The target is a bacterial transcriptional regulator of the BlaI/MecI/CopY family.

Target sequence: MKELTKGEEQVMQVIWNIGQGFANEIIAAFPEPKPAYNTVLTVIKILENKGFVTHETFCRANRYSAIISKEEYSQRYLGSVVERYFNNSYLDLVSSFAKKENFSIEELESLKKVIDEAIENEKK

Starting binder: SLALIIVRFLIFIFYIETGDEEKYQYVKERVNKYAEENGEDDIEGMFNTLIDTVGEFKDEETAQEKLRFLYDFLTN

Predicted complex (target, then binder):
Amino acid sequence: MKELTKGEEQVMQVIWNIGQGFANEIIAAFPEPKPAYNTVLTVIKILENKGFVTHETFCRANRYSAIISKEEYSQRYLGSVVERYFNNSYLDLVSSFAKKENFSIEELESLKKVIDEAIENEKK
Amino acid sequence: SLALIIVRFLIFIFYIETGDEEKYQYVKERVNKYAEENGEDDIEGMFNTLIDTVGEFKDEETAQEKLRFLYDFLTN
Repeated sequence: MKELTKGEEQVMQVIWNIGQGFANEIIAAFPEPKPAYNTVLTVIKILENKGFVTHETFCRANRYSAIISKEEYSQRYLGSVVERYFNNSYLDLVSSFAKKENFSIEELESLKKVIDEAIENEKK
Repeated sequence: SLALIIVRFLIFIFYIETGDEEKYQYVKERVNKYAEENGEDDIEGMFNTLIDTVGEFKDEETAQEKLRFLYDFLTN
């Protein structure tokens, strides 16, 4: 999955929070100071090219929405780490973490439960 | 506490991605100090400390965003 820059992430966070919006609505949802209109449009075009954002056209304006959910983006990142470093094994990930941090059995099980629940929620 | 475990897990992921033991220990020490002073139940405070500390590393520009996404994923 393509990575987001800091500026791209800021725009995605806004779009995820409002659900959908025209460019002026996206800008209005930014904290102060608000970004310039043309800056936001440039970033939105990049996000569309990366497959994160789509639009629907109404007369002369586009209403933008997210293609990839925040949860889906986060799960794909964790999955890439597991694939690259832990032979596609979440158990290997958790075991390596436990060895590095010297956790109790109870702490290891609670972390595994959190990861399992997060993965299960993503499948919905 | 589960809060501390989650935050330490995020620090571990940062370590795996960077391969940098010194950055790992530095971030962990800062978060542990926060937890000692403020309690292990303040997950948002510990995570903000993690994010601010990772932001000190100029060669890790995407690390903050990645850790934010993981944090949100794990904490719903």

All structures and outcomes here are computed predictions rather than measurements, and real binding may differ.

With I to K at position 16 and E to L at position 65, the binder's predicted affinity moves downward. K16 keeps the contacts with the target's Y85 and F86 and adds a backbone hydrogen bond to Y85. L65 removes a negative charge near the target's E9 but only grazes that residue and K6. Placing a charge beside aromatic rings may be costly, though either substitution could be responsible.

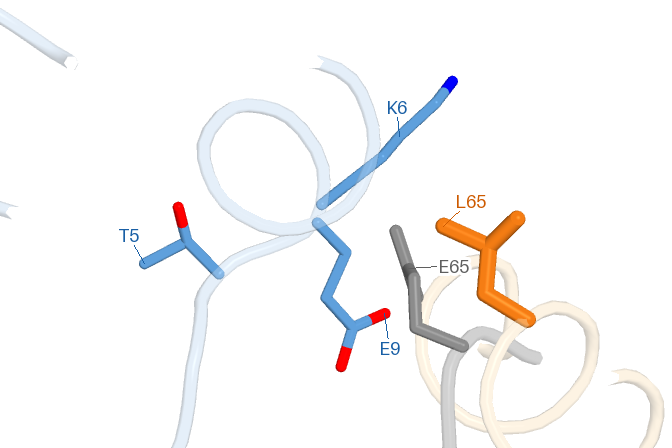
E to L at position 65 near the target's K6 and E9, with the old side chain gray, the new one orange and target residues blue. Throughout, dashed lines are the polar contacts of just the one model drawn; the description keeps to bonds found in a majority of the models.

Pairing F to W at position 9 with I to V at position 16 seems to hurt modelled binding. W9 retains the target's L93, F97, L111 and I115 and also reaches V94, while V16 adds the target's V81. However, the binder's F12 and L74 lose the target's F86 and V114, respectively. The larger ring may unsettle the surrounding packing.

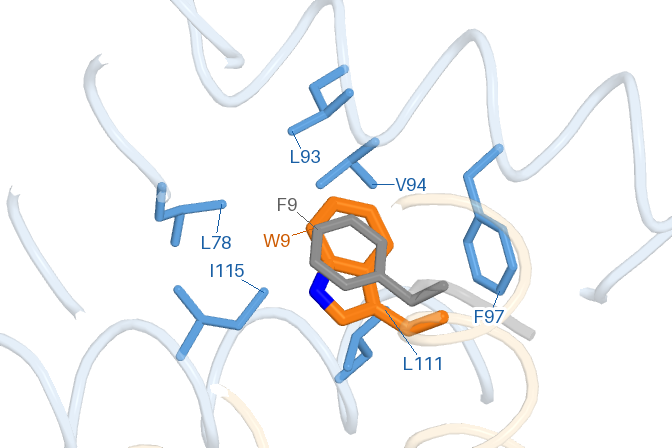
F to W at position 9, among the target's L93, V94, F97, L111 and I115.

The next design combines E to M at position 17 with E to S at position 65. The predicted verdict is an impaired binder. S65 gains a hydrogen bond to the target's E9, but M17 gives up hydrogen bonds to the target's Y77 and Y85 and a salt bridge to R84. That loss plausibly outweighs the gain.

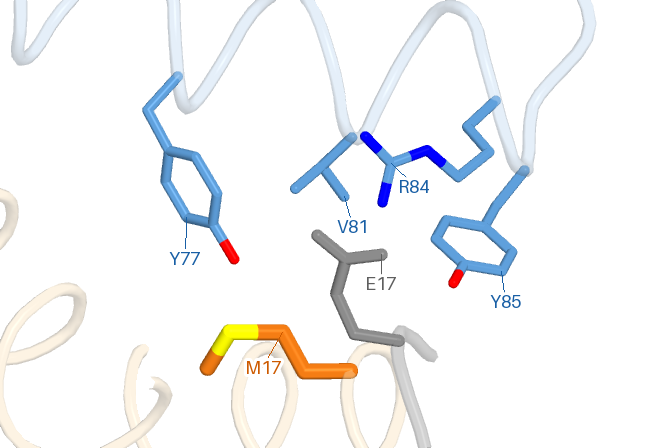
E to M at position 17, with the target's Y77, R84 and Y85.

Under E to R at position 65, expected affinity rises. This site on the binder's fourth helix previously held a negative charge close to the target's E9. Arginine turns that likely repulsion into a salt bridge while still resting against the target's K6. This design replaces the starting binder as the incumbent, the one that later designs build on and are judged against.

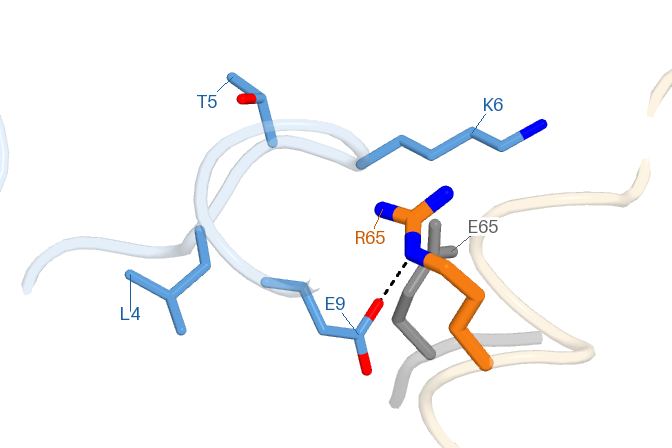
E to R at position 65, beside the target's L4, K6 and E9.

Together, I to N at position 5 and I to V at position 16 appear to help predicted binding. N5 largely withdraws from the target's F103, E107 and L111, while V16 stays against the target's Y85 and F86. The binder's L70 regains a contact with the target's Y77, but the contacts do not really explain the improvement, and neither substitution can claim it alone. Both join R65 in the new incumbent.

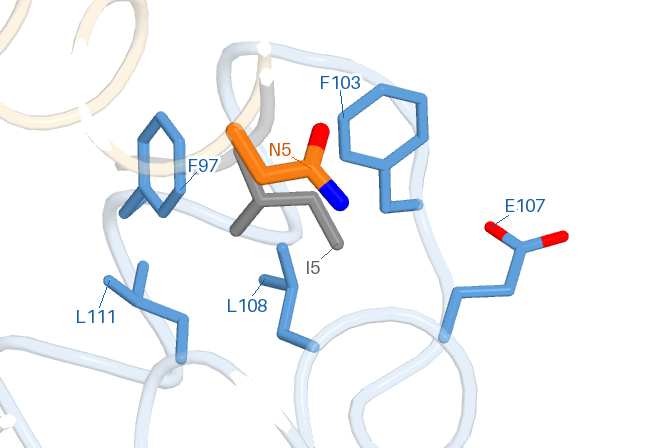
I to N at position 5, near the target's F97, F103, E107 and L111.

For F to M at position 73, the prediction is an equivalent binder. Methionine keeps the target's S74, Q75 and A118, trading E71 and I119 for L78. A flexible hydrophobic side chain can apparently stand in for the ring, but with no advantage, so the incumbent keeps F73.

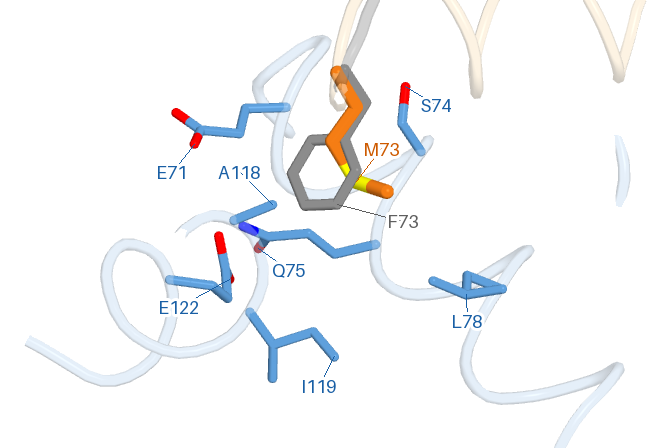
F to M at position 73, with the target's S74, Q75, L78 and A118.

With I to V at position 13 and F to Y at position 69, computed affinity falls sharply. V13 settles against the target's Y77, and Y69 gains hydrogen bonds to the target's E9 and Q13. Meanwhile, the binder's K66 loses the salt bridge to the target's E9 and hydrogen bond to Y73 that it makes in the incumbent. The new hydroxyl may compete for E9, although its effect is not isolated.

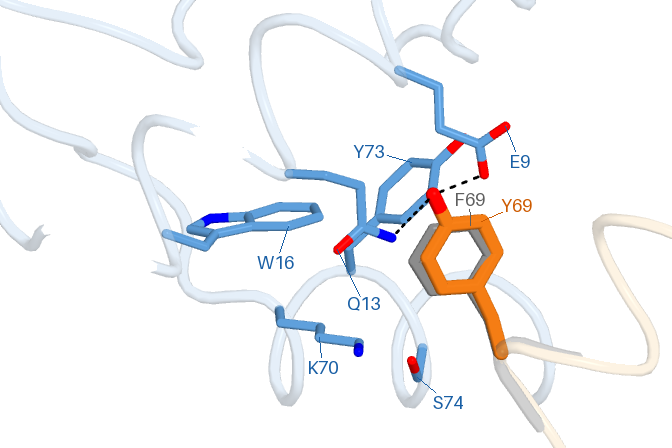
F to Y at position 69, among the target's E9, Q13, W16 and Y73.

Combining F to H at position 9 with F to I at position 73 seems to hurt predicted binding badly. No reliable bound arrangement emerges, so the new contacts are unknown. The binder's F9 normally sits in a hydrophobic patch that would probably suit polar histidine poorly, and branched isoleucine may also fit badly at 73.

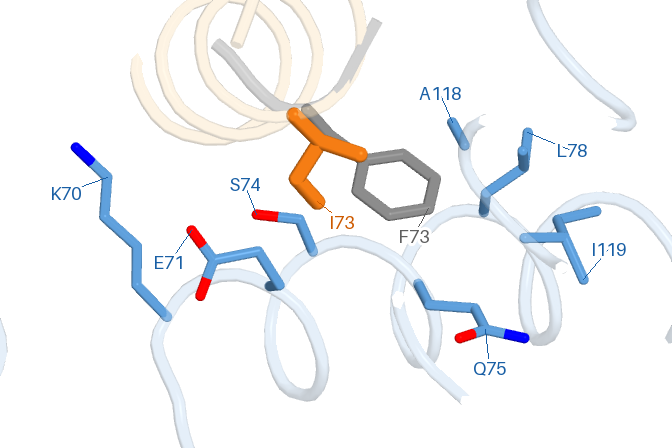
F to I at position 73, laid onto the earlier design's pose beside the target's S74, Q75, A118 and I119.

The design with F to D at position 73 is predicted to be a much poorer binder. Aspartate still touches the target's S74 and Q75 but loses E71, A118 and I119. Since methionine is tolerated, the site seems to need nonpolar bulk, which a short, charged side chain cannot supply.

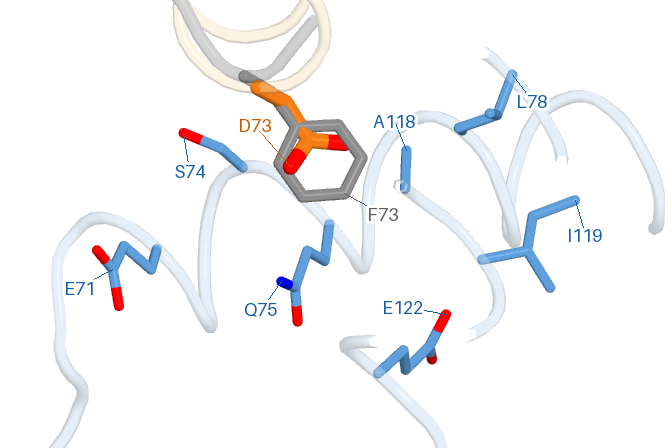
F to D at position 73, with the target's E71, S74, Q75, A118 and I119.

Under F to L at position 12 and Y to F at position 15, expected affinity drops steeply, and the binder cannot be placed with confidence. In the incumbent, F12 spans the target's F86, L93, S96, F97 and K100, while Y15 leans on that same lysine. Leucine may be too small for this broad surface, though the missing hydroxyl at 15 could also matter.

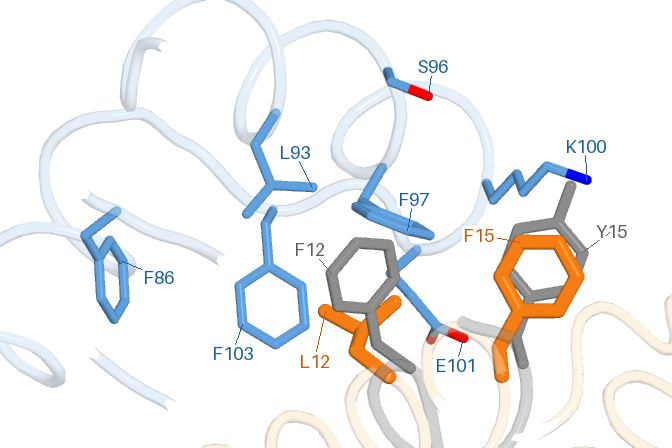
F to L at position 12 and Y to F at position 15, near the target's F86, L93, F97 and K100.

Making V to I at position 16 alongside R to K at position 65 looks very damaging to modelled binding. I16 touches the same target residues as valine. K65, however, has no lasting contact, whereas arginine pairs with the target's E9 and hydrogen bonds to the backbone of its L4. Positive charge alone may be insufficient, but the restored isoleucine could share the blame.

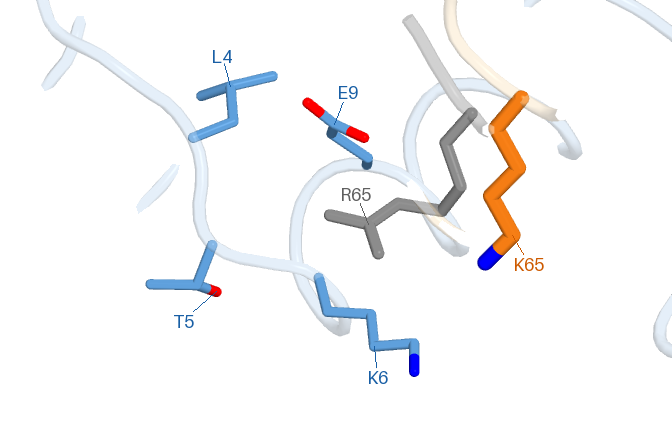
R to K at position 65, beside the target's L4, K6 and E9.

For R to H at position 8, the computed verdict is a comparable binder. Histidine stays against the target's F97 but loses F103 and the salt bridge to E101, suggesting that this bridge is dispensable. The incumbent retains R8.

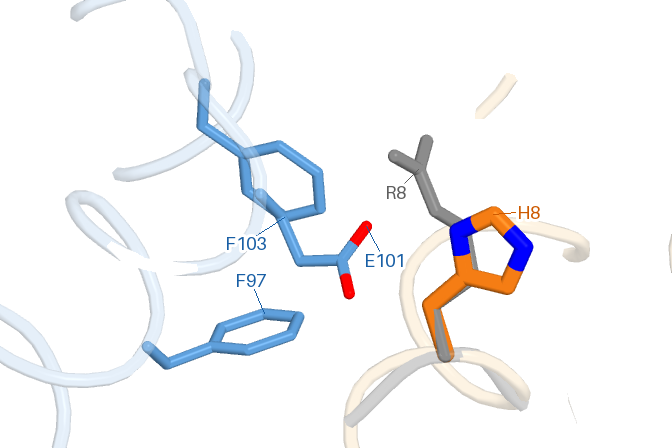
R to H at position 8, with the target's F97, E101 and F103.

With E to D at position 17, predicted affinity moves far downward. Aspartate preserves the salt bridge to the target's R84 but loses the hydrogen bonds to Y77 and Y85, and the binder's K66 loses its polar contacts too. The charge is unchanged, so the likely problem is a side chain one carbon too short.

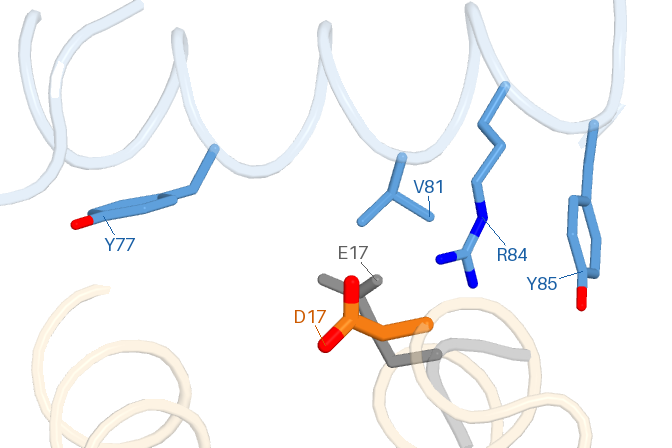
E to D at position 17, near the target's Y77, R84 and Y85.

Substituting L to A at position 70 seems to weaken modelled binding greatly. Alanine keeps the target's Y77 but no longer reaches L78. The binder's I13 picks up contacts there, while its E17 loses both tyrosine hydrogen bonds. Leucine may therefore support the neighbouring polar network as well as fill space.

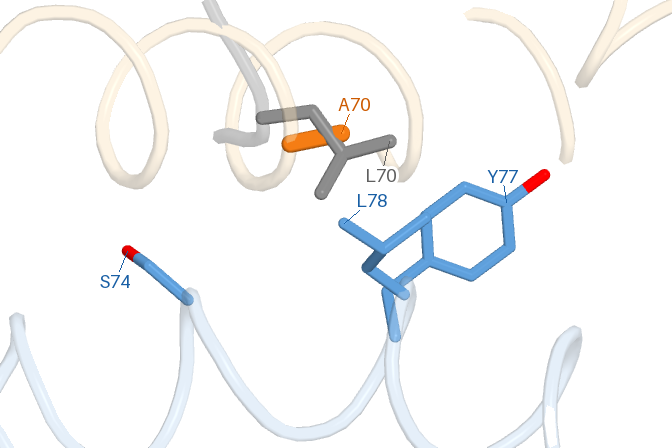
L to A at position 70, beside the target's S74, Y77 and L78.

The design carrying R to Y at position 8 comes out as a severely impaired binder in the prediction. Tyrosine lies against the target's F97 and F103 without the bridge to E101. Histidine loses that bridge harmlessly, so the local contacts do not explain this result. The larger ring may shift the binder, whose K66 loses its bonds to the target's E9 and Y73.

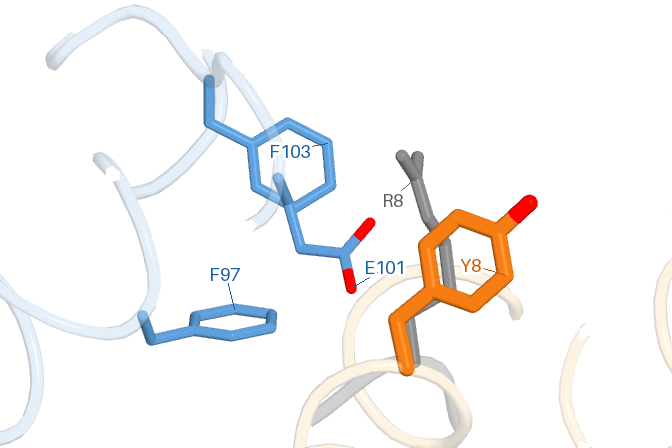
R to Y at position 8, with the target's F97, E101 and F103.

Under E to A at position 61 and D to S at position 72, computed affinity plunges. Each removes a salt bridge from the binder's fourth helix, the first to the target's K6 and the second to its K70. Neither replacement makes much contact, which suggests that at least one of these charge pairs matters.

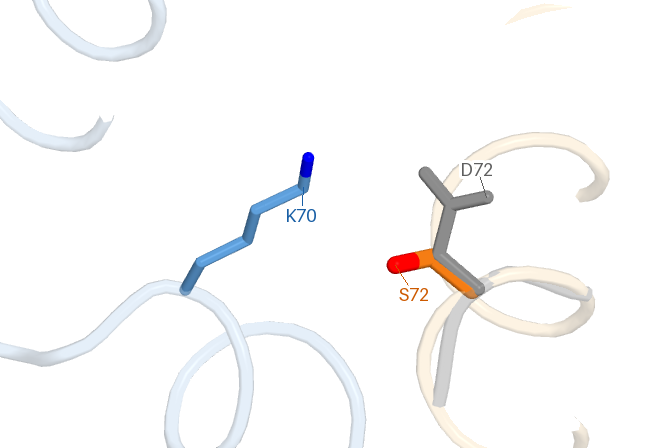
D to S at position 72, next to the target's K70.

Changing E to I at position 17 appears to harm predicted binding severely, leaving no trustworthy model of the complex. Isoleucine cannot reproduce glutamate's polar bonds to the target's Y77, R84 and Y85, a likely cause that also fits the methionine and aspartate designs.

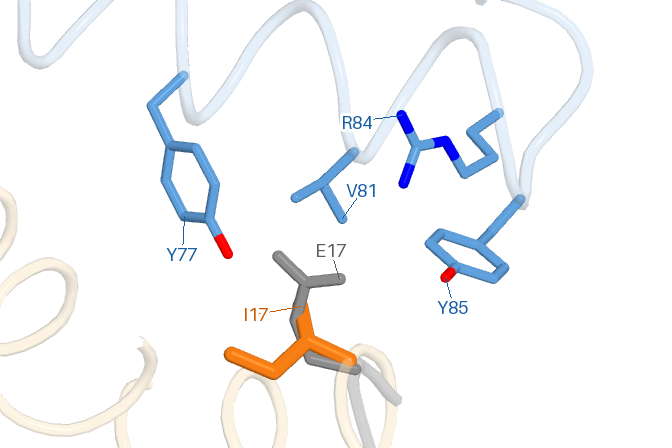
E to I at position 17, with the target's Y77, V81, R84 and Y85.

For Y to S at position 24 with R to L at position 65, the expected result is a far weaker binder. S24 loses the target's K100 and E101, and L65 touches the target's E9 without a salt bridge. The binder's R8 also lets go of the target's E101 and F103. Two separate regions lose contacts, so the cost cannot be assigned to either.

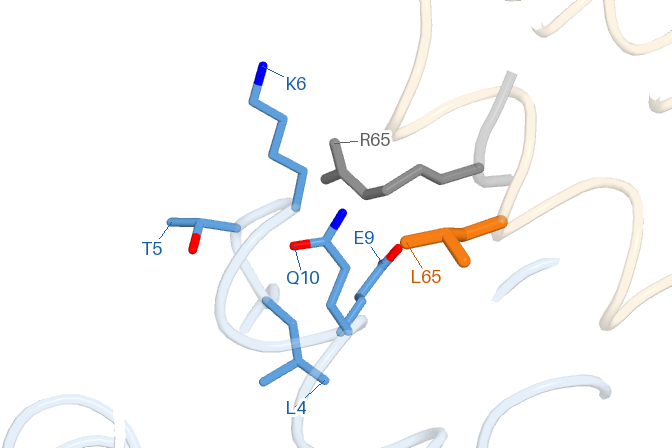
R to L at position 65, near the target's L4, K6 and E9.

The best design overall carries I to N at position 5, I to V at position 16 and E to R at position 65. It is predicted to bind far better than the starting binder, with a confidently modelled interface.

Final binder: SLALNIVRFLIFIFYVETGDEEKYQYVKERVNKYAEENGEDDIEGMFNTLIDTVGEFKDEETAQRKLRFLYDFLTN

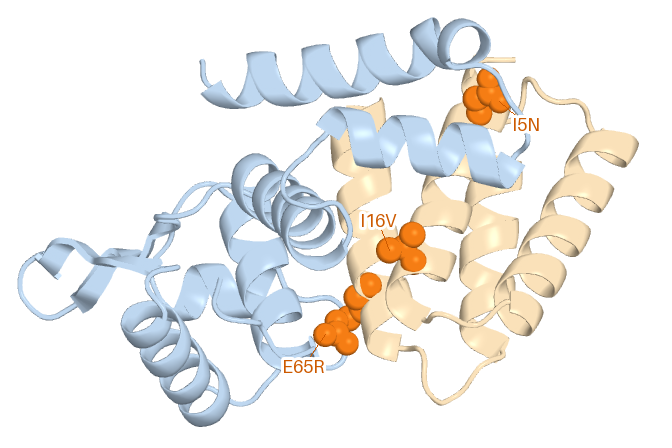
The final complex, with the target pale blue, the binder pale orange and side chains that differ from the start as orange spheres.

The predictions favor a binder whose first and fourth helices combine hydrophobic bulk with well-placed charges. On the first, that means phenylalanines at 9 and 12 against the target's patch around L93 and F97, and glutamate at 17, long enough to reach the target's Y77, R84 and Y85. Asparagine at 5 and valine at 16 are favored as a pair, and position 8 accepts arginine or histidine but not tyrosine.

On the fourth helix, they favor arginine at 65 facing the target's E9, leucine at 70 against its Y77 and L78, and phenylalanine or methionine at 73. Less directly, the paired substitutions support keeping the binder's F69 and its acids at 61 and 72. They argue against placing an acid beside the target's E9, shrinking or charging the main hydrophobic anchors, and assuming that a similar side chain will do the same job.